# Editing a nanobody against a NigD-like beta sandwich domain

The binder covered a surface made largely of loops, where acidic side chains and exposed backbone groups bordered a small hydrophobic patch contributed by strand and helix residues. This surface belonged to a NigD-like C-terminal beta sandwich domain-containing protein from Bacteroidia. All structures were computed, and every statement about binding is a prediction from those models, not a measurement.

Target sequence: MRRNFYLVWALLVVFASGCSMDNEESEYYQYTLGVVEGNSASTFMIFTDGGERLRPVEFQPTNYEIEEGKRVLARYSVIEESDSETYDYSVKLASISNVLTKQIVVANEEVRDTIGNDPVTINWLSIGNGYLNVDFAFWADSEPHYFDLVLDSTKQDKEGFITLNFHHNAKEDIKYMQYSGLISFPLEMLEDDAADSVKLLFTSKKEDNSIFTKELEYKYGEEE

Starting nanobody (VHH): QVQLQESGGGLVQAGGSLTLSCAVSGLVSSIHTMGWFRQAPGKEREFVAAINWATGSTYYTDSVKGRFTISRDNAKNTVFLQMNSLKPEDTAVYYCAAIDFSRSRRMRDLNSYGYWGQGTQVTVSS

Here is the predicted structure of the unmutated complex.
Amino acid sequence: MRRNFYLVWALLVVFASGCSMDNEESEYYQYTLGVVEGNSASTFMIFTDGGERLRPVEFQPTNYEIEEGKRVLARYSVIEESDSETYDYSVKLASISNVLTKQIVVANEEVRDTIGNDPVTINWLSIGNGYLNVDFAFWADSEPHYFDLVLDSTKQDKEGFITLNFHHNAKEDIKYMQYSGLISFPLEMLEDDAADSVKLLFTSKKEDNSIFTKELEYKYGEEE
Amino acid sequence: QVQLQESGGGLVQAGGSLTLSCAVSGLVSSIHTMGWFRQAPGKEREFVAAINWATGSTYYTDSVKGRFTISRDNAKNTVFLQMNSLKPEDTAVYYCAAIDFSRSRRMRDLNSYGYWGQGTQVTVSS
Repeated sequence: MRRNFYLVWALLVVFASGCSMDNEESEYYQYTLGVVEGNSASTFMIFTDGGERLRPVEFQPTNYEIEEGKRVLARYSVIEESDSETYDYSVKLASISNVLTKQIVVANEEVRDTIGNDPVTINWLSIGNGYLNVDFAFWADSEPHYFDLVLDSTKQDKEGFITLNFHHNAKEDIKYMQYSGLISFPLEMLEDDAADSVKLLFTSKKEDNSIFTKELEYKYGEEE
Repeated sequence: QVQLQESGGGLVQAGGSLTLSCAVSGLVSSIHTMGWFRQAPGKEREFVAAINWATGSTYYTDSVKGRFTISRDNAKNTVFLQMNSLKPEDTAVYYCAAIDFSRSRRMRDLNSYGYWGQGTQVTVSS
């Protein structure tokens, strides 16, 4: 196994944020999370978390394999706004990389005993395309670290909310350097077909052992 | 992996009340929705009420709205159906059922429910 951290894509995020030294640094670029639509480098689109469809017409990634349904982080600049019914913008795509996607873990005795509760810092949270996206930082050295989002449907920290606990398992690694990561978690399993949304209470353990909390709303109903 | 046990059925006069209970055991953390269904003689099993286990949101078939109340006690892993103003047409076997997170969330669709109790008889005399 060549990776110390299964969130090595944190370095890919740095790369996607313009670590290139070429003339792309002189253009304004923006980042988006999205989902790939289509399987062809010439016709695929990115459906962004903001609800827009991007059509790459100028495309620079050298090693990326286009695959329908993949969760991605893309760096792009807008070429032209479209009047098409099939996409919103033609774009120049500077980079694209897969985002680690993990299923929410349902709590049980074995999970509670093995999942870990090492501290983690939450940088930002967002919901888009039916995913909860967690951007975070942690201290590590050379061992692989594991991150999971855990659900116990009987836990009622706040009435009307589903509590989600973000867990870090450092595998007893040394706290040498700070690293960052980004994981997407599909929320479809939490949907209630008689409602248009569900309220979420996100929690995690901070470096000072206090609890980070954030209220979120997952809207999956009528607004489409 | 989830086990359901109903209780509280019986004979009652029209206009009366009953409370059904459903004890839930096993991997209760995996439950998305608890529901009540009923089956009258010669009829198909039909949806009565459901509750989202985590949020407490409740849903009812039209014929029981305002008369029946579904509730939960998560500390005791129990779901209740309070049935008031009972009518002879409420006579049926009542079933407790559960949807876990691995299944469809169509809470009015009996095919979404992966776990079922044995049923408890409710008889409403005129």

Residues are numbered sequentially along each chain, not by an antibody scheme. The binder's CDR1 loop ran along target D152–T154, CDR2 reached target Q156, G160 and I162, and CDR3 covered the hydrophobic patch and the acidic loop around target D193. Each round edited the reference, meaning the best design so far, and was compared with it.

## Round 1. H32F+F101K+M107L

H32F+F101K+M107L ranked far lower than the starting design and gave no reliable pose. Binder F101 had rested against target V106, L151, S153, M189 and L190, a mostly nonpolar site likely to disfavor lysine. Phenylalanine also could not reproduce the hydrogen bond from binder H32 to the target E191 backbone. The three edits' effects could not be separated.

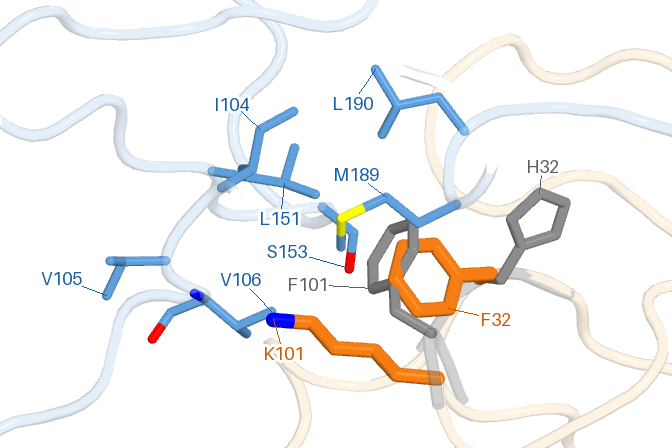
F101K and H32F overlaid on the earlier pose near target V106, L151, M189 and L190, with old side chains gray, new ones orange and target residues blue. Only one of the repeated predictions is pictured each time, with dashes for its possible hydrogen bonds; the text counts only contacts that most of the models share.

## Round 2. R106L

R106L, in CDR3, was predicted to weaken binding greatly. The arginine had lain against target D193, whereas the leucine variant could not be placed with confidence. Losing a positive charge beside the acidic loop was a plausible cause.

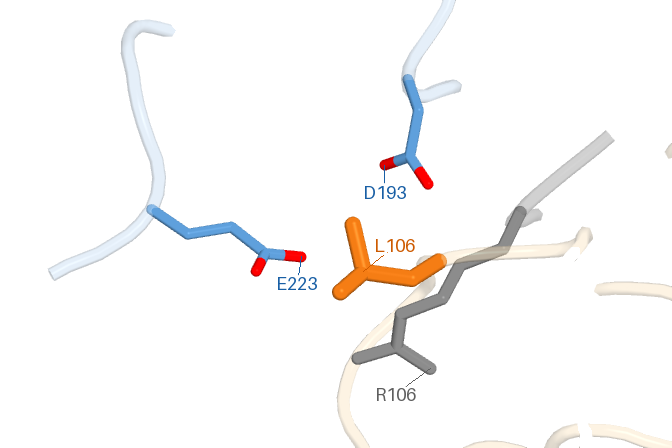
R106L with target D193 and E223.

## Round 3. V28T+I99S+R106G

The ranking fell sharply with V28T+I99S+R106G, and the pose became uncertain. Binder V28 had touched target T154, while binder I99 had no consistent target contact. Glycine again removed the charge at position 106 and may have loosened CDR3, although any of the edits could have contributed.

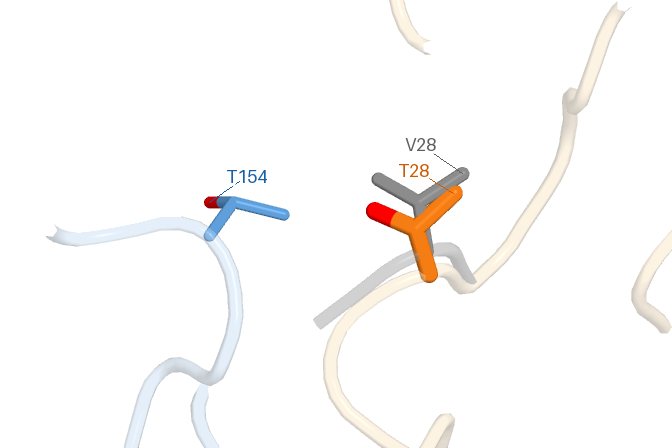
V28T overlaid on the earlier pose beside target T154.

## Round 4. R105K

R105K, in CDR3, ranked far below the reference. The arginine had contacted target M189 and hydrogen-bonded to its backbone; lysine yielded no dependable pose. Since both are positive, arginine's reach and its flat, hydrogen-bonding guanidinium group probably mattered beyond charge.

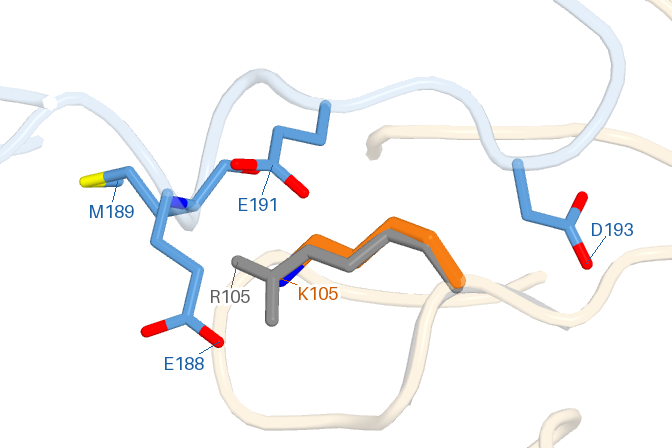
R105K overlaid on the earlier pose near target E188, M189, E191 and D193.

## Round 5. S29V

With S29V in CDR1, predicted binding was much weaker and the interface was unresolved. The serine had sat against target D152 and formed hydrogen bonds with target A107 and S153. Valine lacks the hydroxyl that engaged the A107 backbone, and its branching may have crowded the backbone pairing with S153.

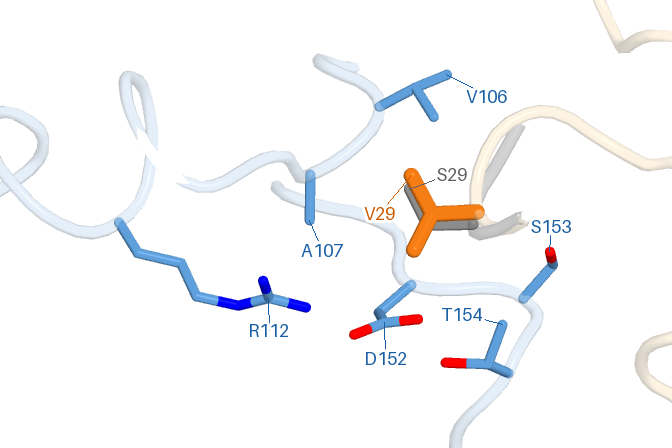
S29V among target A107, R112, D152 and S153.

## Round 6. Y59H

Y59H, in CDR2, also ranked far lower. Tyrosine had lain against target D192 and A194 and donated a hydrogen bond to D192. The shorter histidine may have fallen short of this loop, but its model was too uncertain to confirm that.

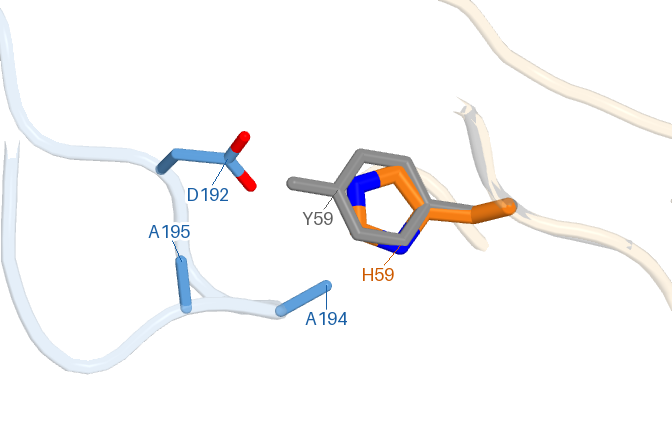
Y59H overlaid on the earlier pose near target D192, A194 and A195.

## Round 7. F101L

F101L was predicted to weaken binding severely, leaving no trustworthy pose. Leucine preserved nonpolar character, so the patch around target L151, M189 and L190 appeared to need the size or flat shape of the phenyl ring as well.

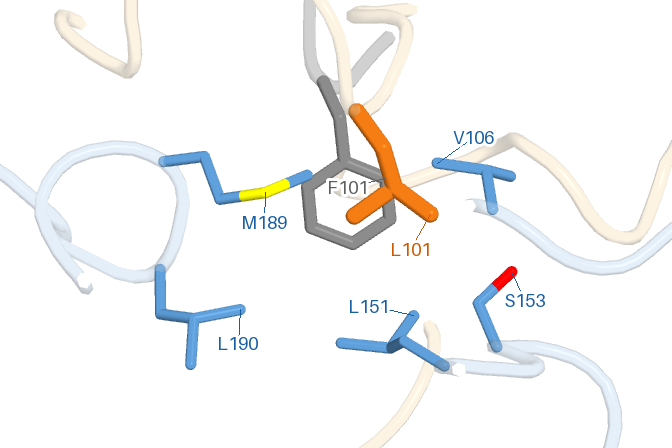
F101L with target V106, L151, S153, M189 and L190.

## Round 8. T55E

T55E, in CDR2, dropped the design far down the ranking, with no settled placement. Threonine had fitted against target G160 and I162. A longer, negative side chain probably suited neither this nonpolar contact nor the generally acidic surface.

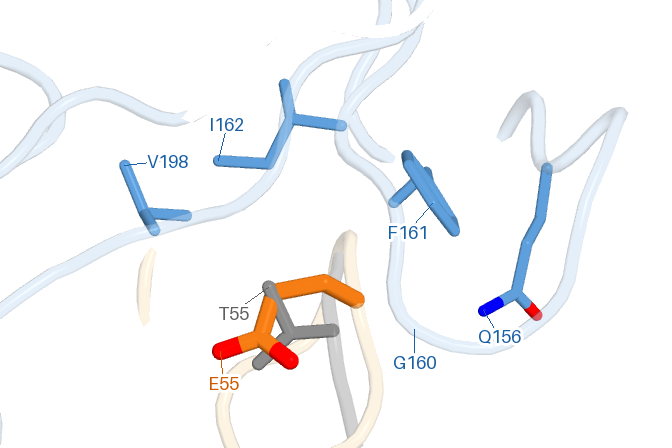
T55E near target Q156, G160, F161 and I162.

## Round 9. N52F+S57K+R105K

N52F+S57K+R105K ranked far lower and could not be positioned reliably, so the starting design remained the reference. In CDR2, binder N52 had only grazed target D192, and binder S57 had made no lasting contact. R105K had been damaging alone, which left the effects of the other edits unknown.

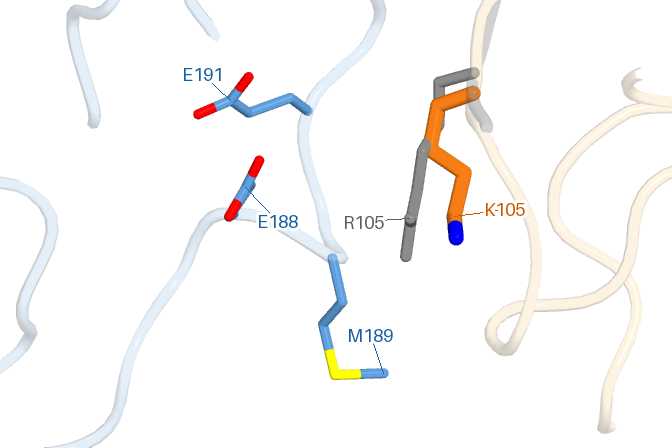
R105K with target E188, M189 and E191.

## Round 10. L27W

L27W, in CDR1, was predicted to strengthen binding and became part of the reference. Leucine had touched only target N108; tryptophan kept that contact, reached target V106 and hydrogen-bonded to the target A107 backbone. The indole's broad face and NH donor plausibly explained the gain. Binder S29 exchanged its hydrogen bond to A107 for one to target D152 while settling against A107, and binder T55 gained a backbone hydrogen bond with target G160.

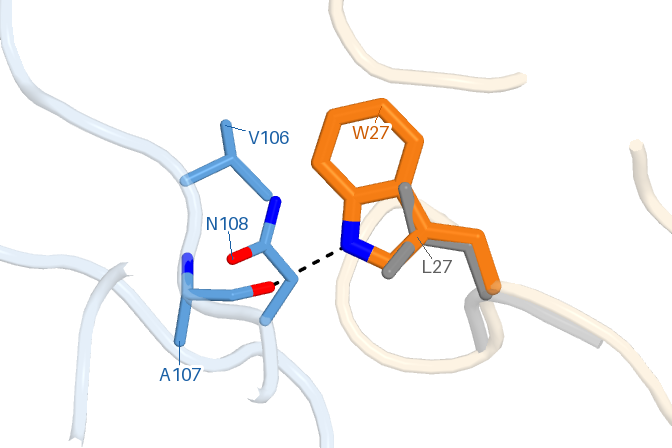
L27W beside target V106, A107 and N108.

## Round 11. V28I

V28I left the ranking essentially unchanged and was not retained. Like valine, isoleucine touched target T154 and bonded through its backbone to target S153, an interaction that needs no extra carbon. A new contact between binder R105 and target E191 brought no evident benefit.

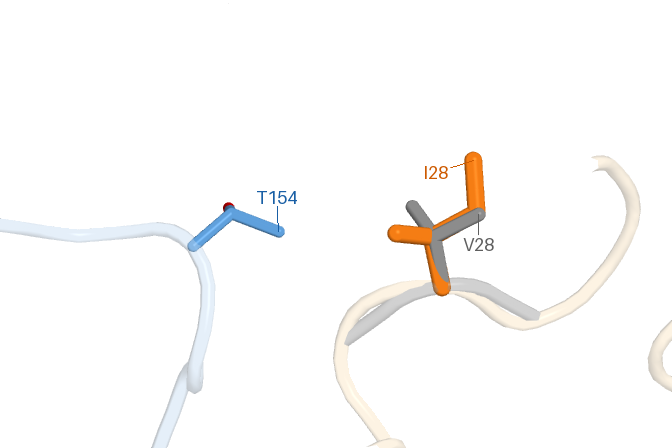
V28I beside target T154.

## Round 12. M107I

M107I, in CDR3, ranked higher and was carried forward with L27W. Isoleucine preserved the backbone hydrogen bond to target D193 and the contact with A194, and added packing against D192. Its compact, branched shape may have fitted this loop better than flexible methionine. Binder R105 gained contacts with target E191 and D192, and binder N74 with target Q156, although binder N52 and Y59 lost hydrogen bonds to D192.

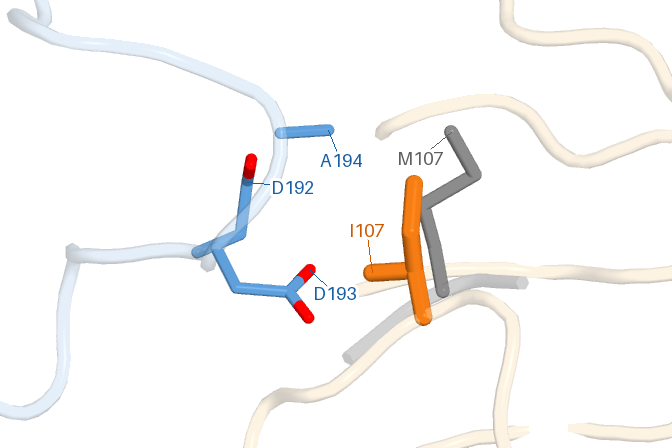
M107I with target D192, D193 and A194.

## Round 13. R106K

Predicted binding held about level with R106K, and the reference stayed. Lysine lay against target D193 as arginine had, while binder H32 and R105 gained hydrogen bonds to the backbones of target L190 and M189, respectively. Set against R106L, this suggested that either positive side chain could serve here.

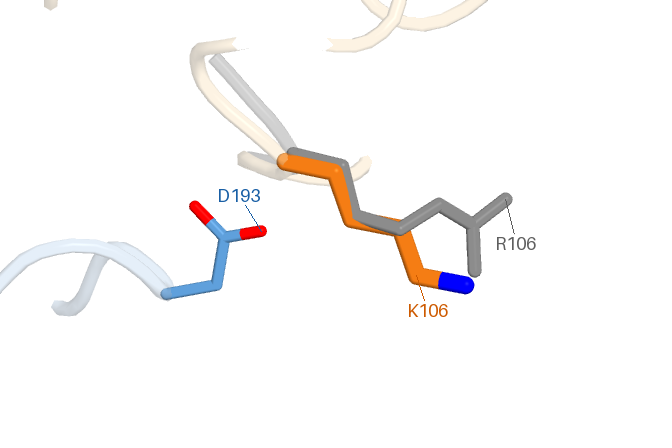
R106K beside target D193.

## Round 14. S29I+F101Y+I107E

S29I+F101Y+I107E ranked far lower and produced no credible pose. Isoleucine removed the serine hydroxyl bonded to target D152, tyrosine brought a hydroxyl to the hydrophobic patch, and glutamate added negative charge near target D192 and D193. Each was a possible liability, but none was tested alone.

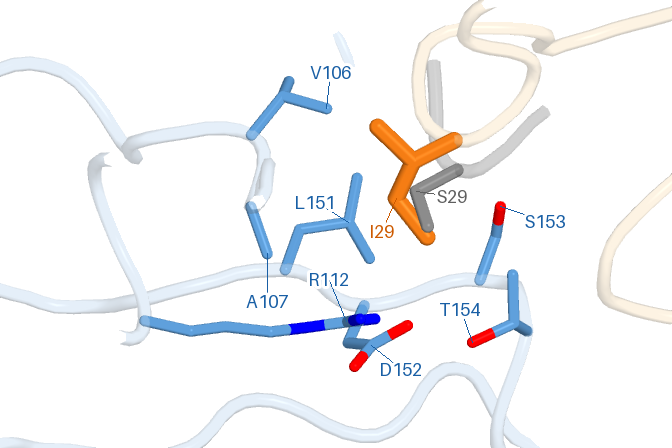
S29I among target A107, R112, D152 and S153.

## Round 15. V28I

V28I, now tried on the reference containing I107, again ranked about the same and was set aside. Its contacts with target S153 and T154 matched those of valine.

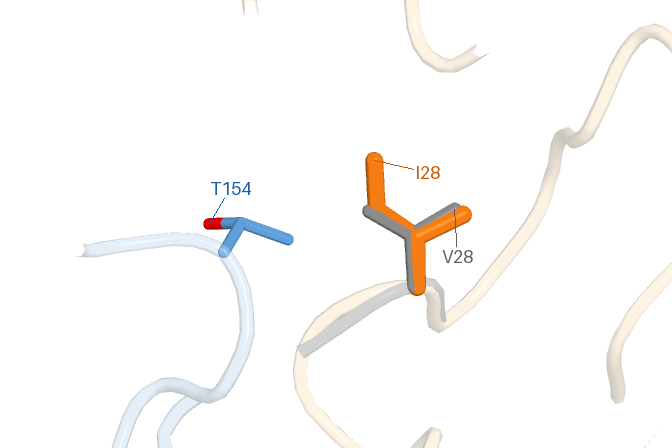
V28I with target T154.

## Round 16. I31F

A large loss of predicted binding followed I31F in CDR1, and the binder's placement became doubtful. Isoleucine had engaged target S153 through a backbone hydrogen bond, which phenylalanine could in principle retain, so the contacts did not explain the result. The ring may have distorted the loop.

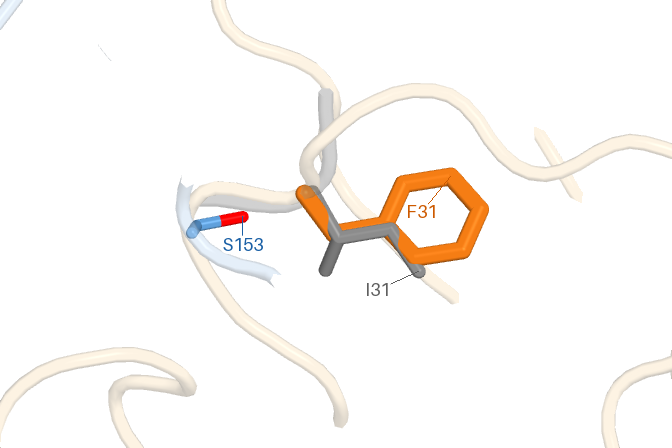
I31F beside target S153.

## Round 17. V28I+A54P+R106K

V28I+A54P+R106K ranked higher and became the reference. All three positions kept their contacts, with proline in CDR2 touching target S153 and I162 and bonding through its backbone to Q156. Binder R105 gained a salt bridge with target E188 and a hydrogen bond to the M189 backbone, while binder H32 lost its bond to target E191. Proline may have stiffened CDR2 favorably, since the other edits were neutral individually, but it was never tested alone and the gain belonged to the combination.

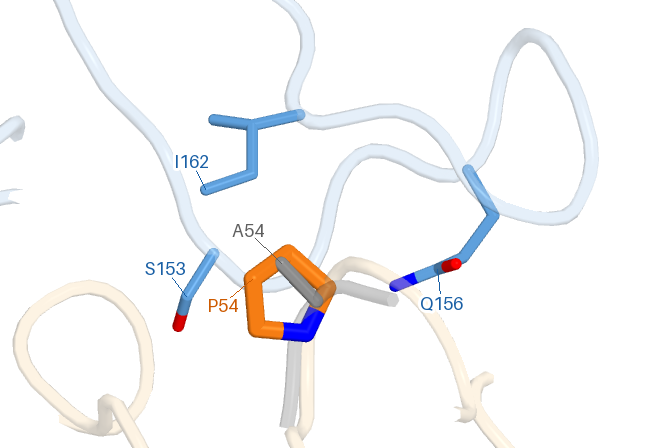
A54P with target S153, Q156 and I162.

## The final design and the target's preferences

The best design carried L27W+V28I+A54P+R106K+M107I. It ranked far higher than the start, and its interface was predicted with confidence.

Final sequence: QVQLQESGGGLVQAGGSLTLSCAVSGWISSIHTMGWFRQAPGKEREFVAAINWPTGSTYYTDSVKGRFTISRDNAKNTVFLQMNSLKPEDTAVYYCAAIDFSRSRKIRDLNSYGYWGQGTQVTVSS

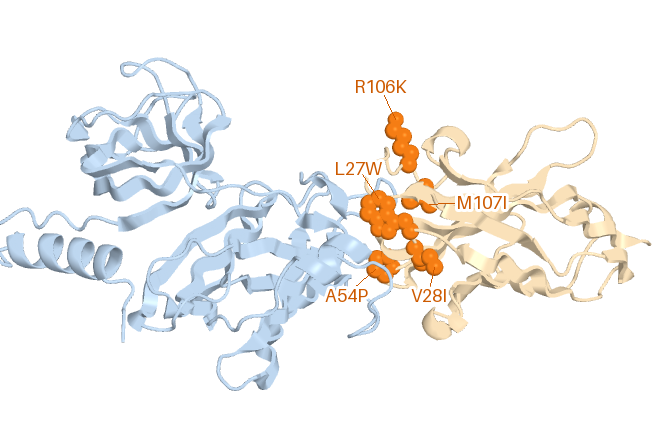
The final complex, with the target pale blue, the binder pale orange and side chains that differ from the start as orange spheres.

In CDR1, the predictions favored tryptophan at 27 against target V106–N108, valine or isoleucine at 28, and a small, polar serine at 29 beside target D152 and S153. In CDR2, they favored compact residues at 54 and 55 against target I162, and tyrosine at 59 near target A194. In CDR3, they favored phenylalanine at 101 on the hydrophobic patch, with arginine at 105, either arginine or lysine at 106, and isoleucine at 107 along the target's acidic E188–A194 stretch.

The predictions argued against valine at binder position 29, a bulky ring at 31, negative charge at 55 and loss of positive charge at 106. Even the conservative edits Y59H, F101L and R105K ranked far lower, suggesting that these sites depended on side-chain geometry as well as chemical class.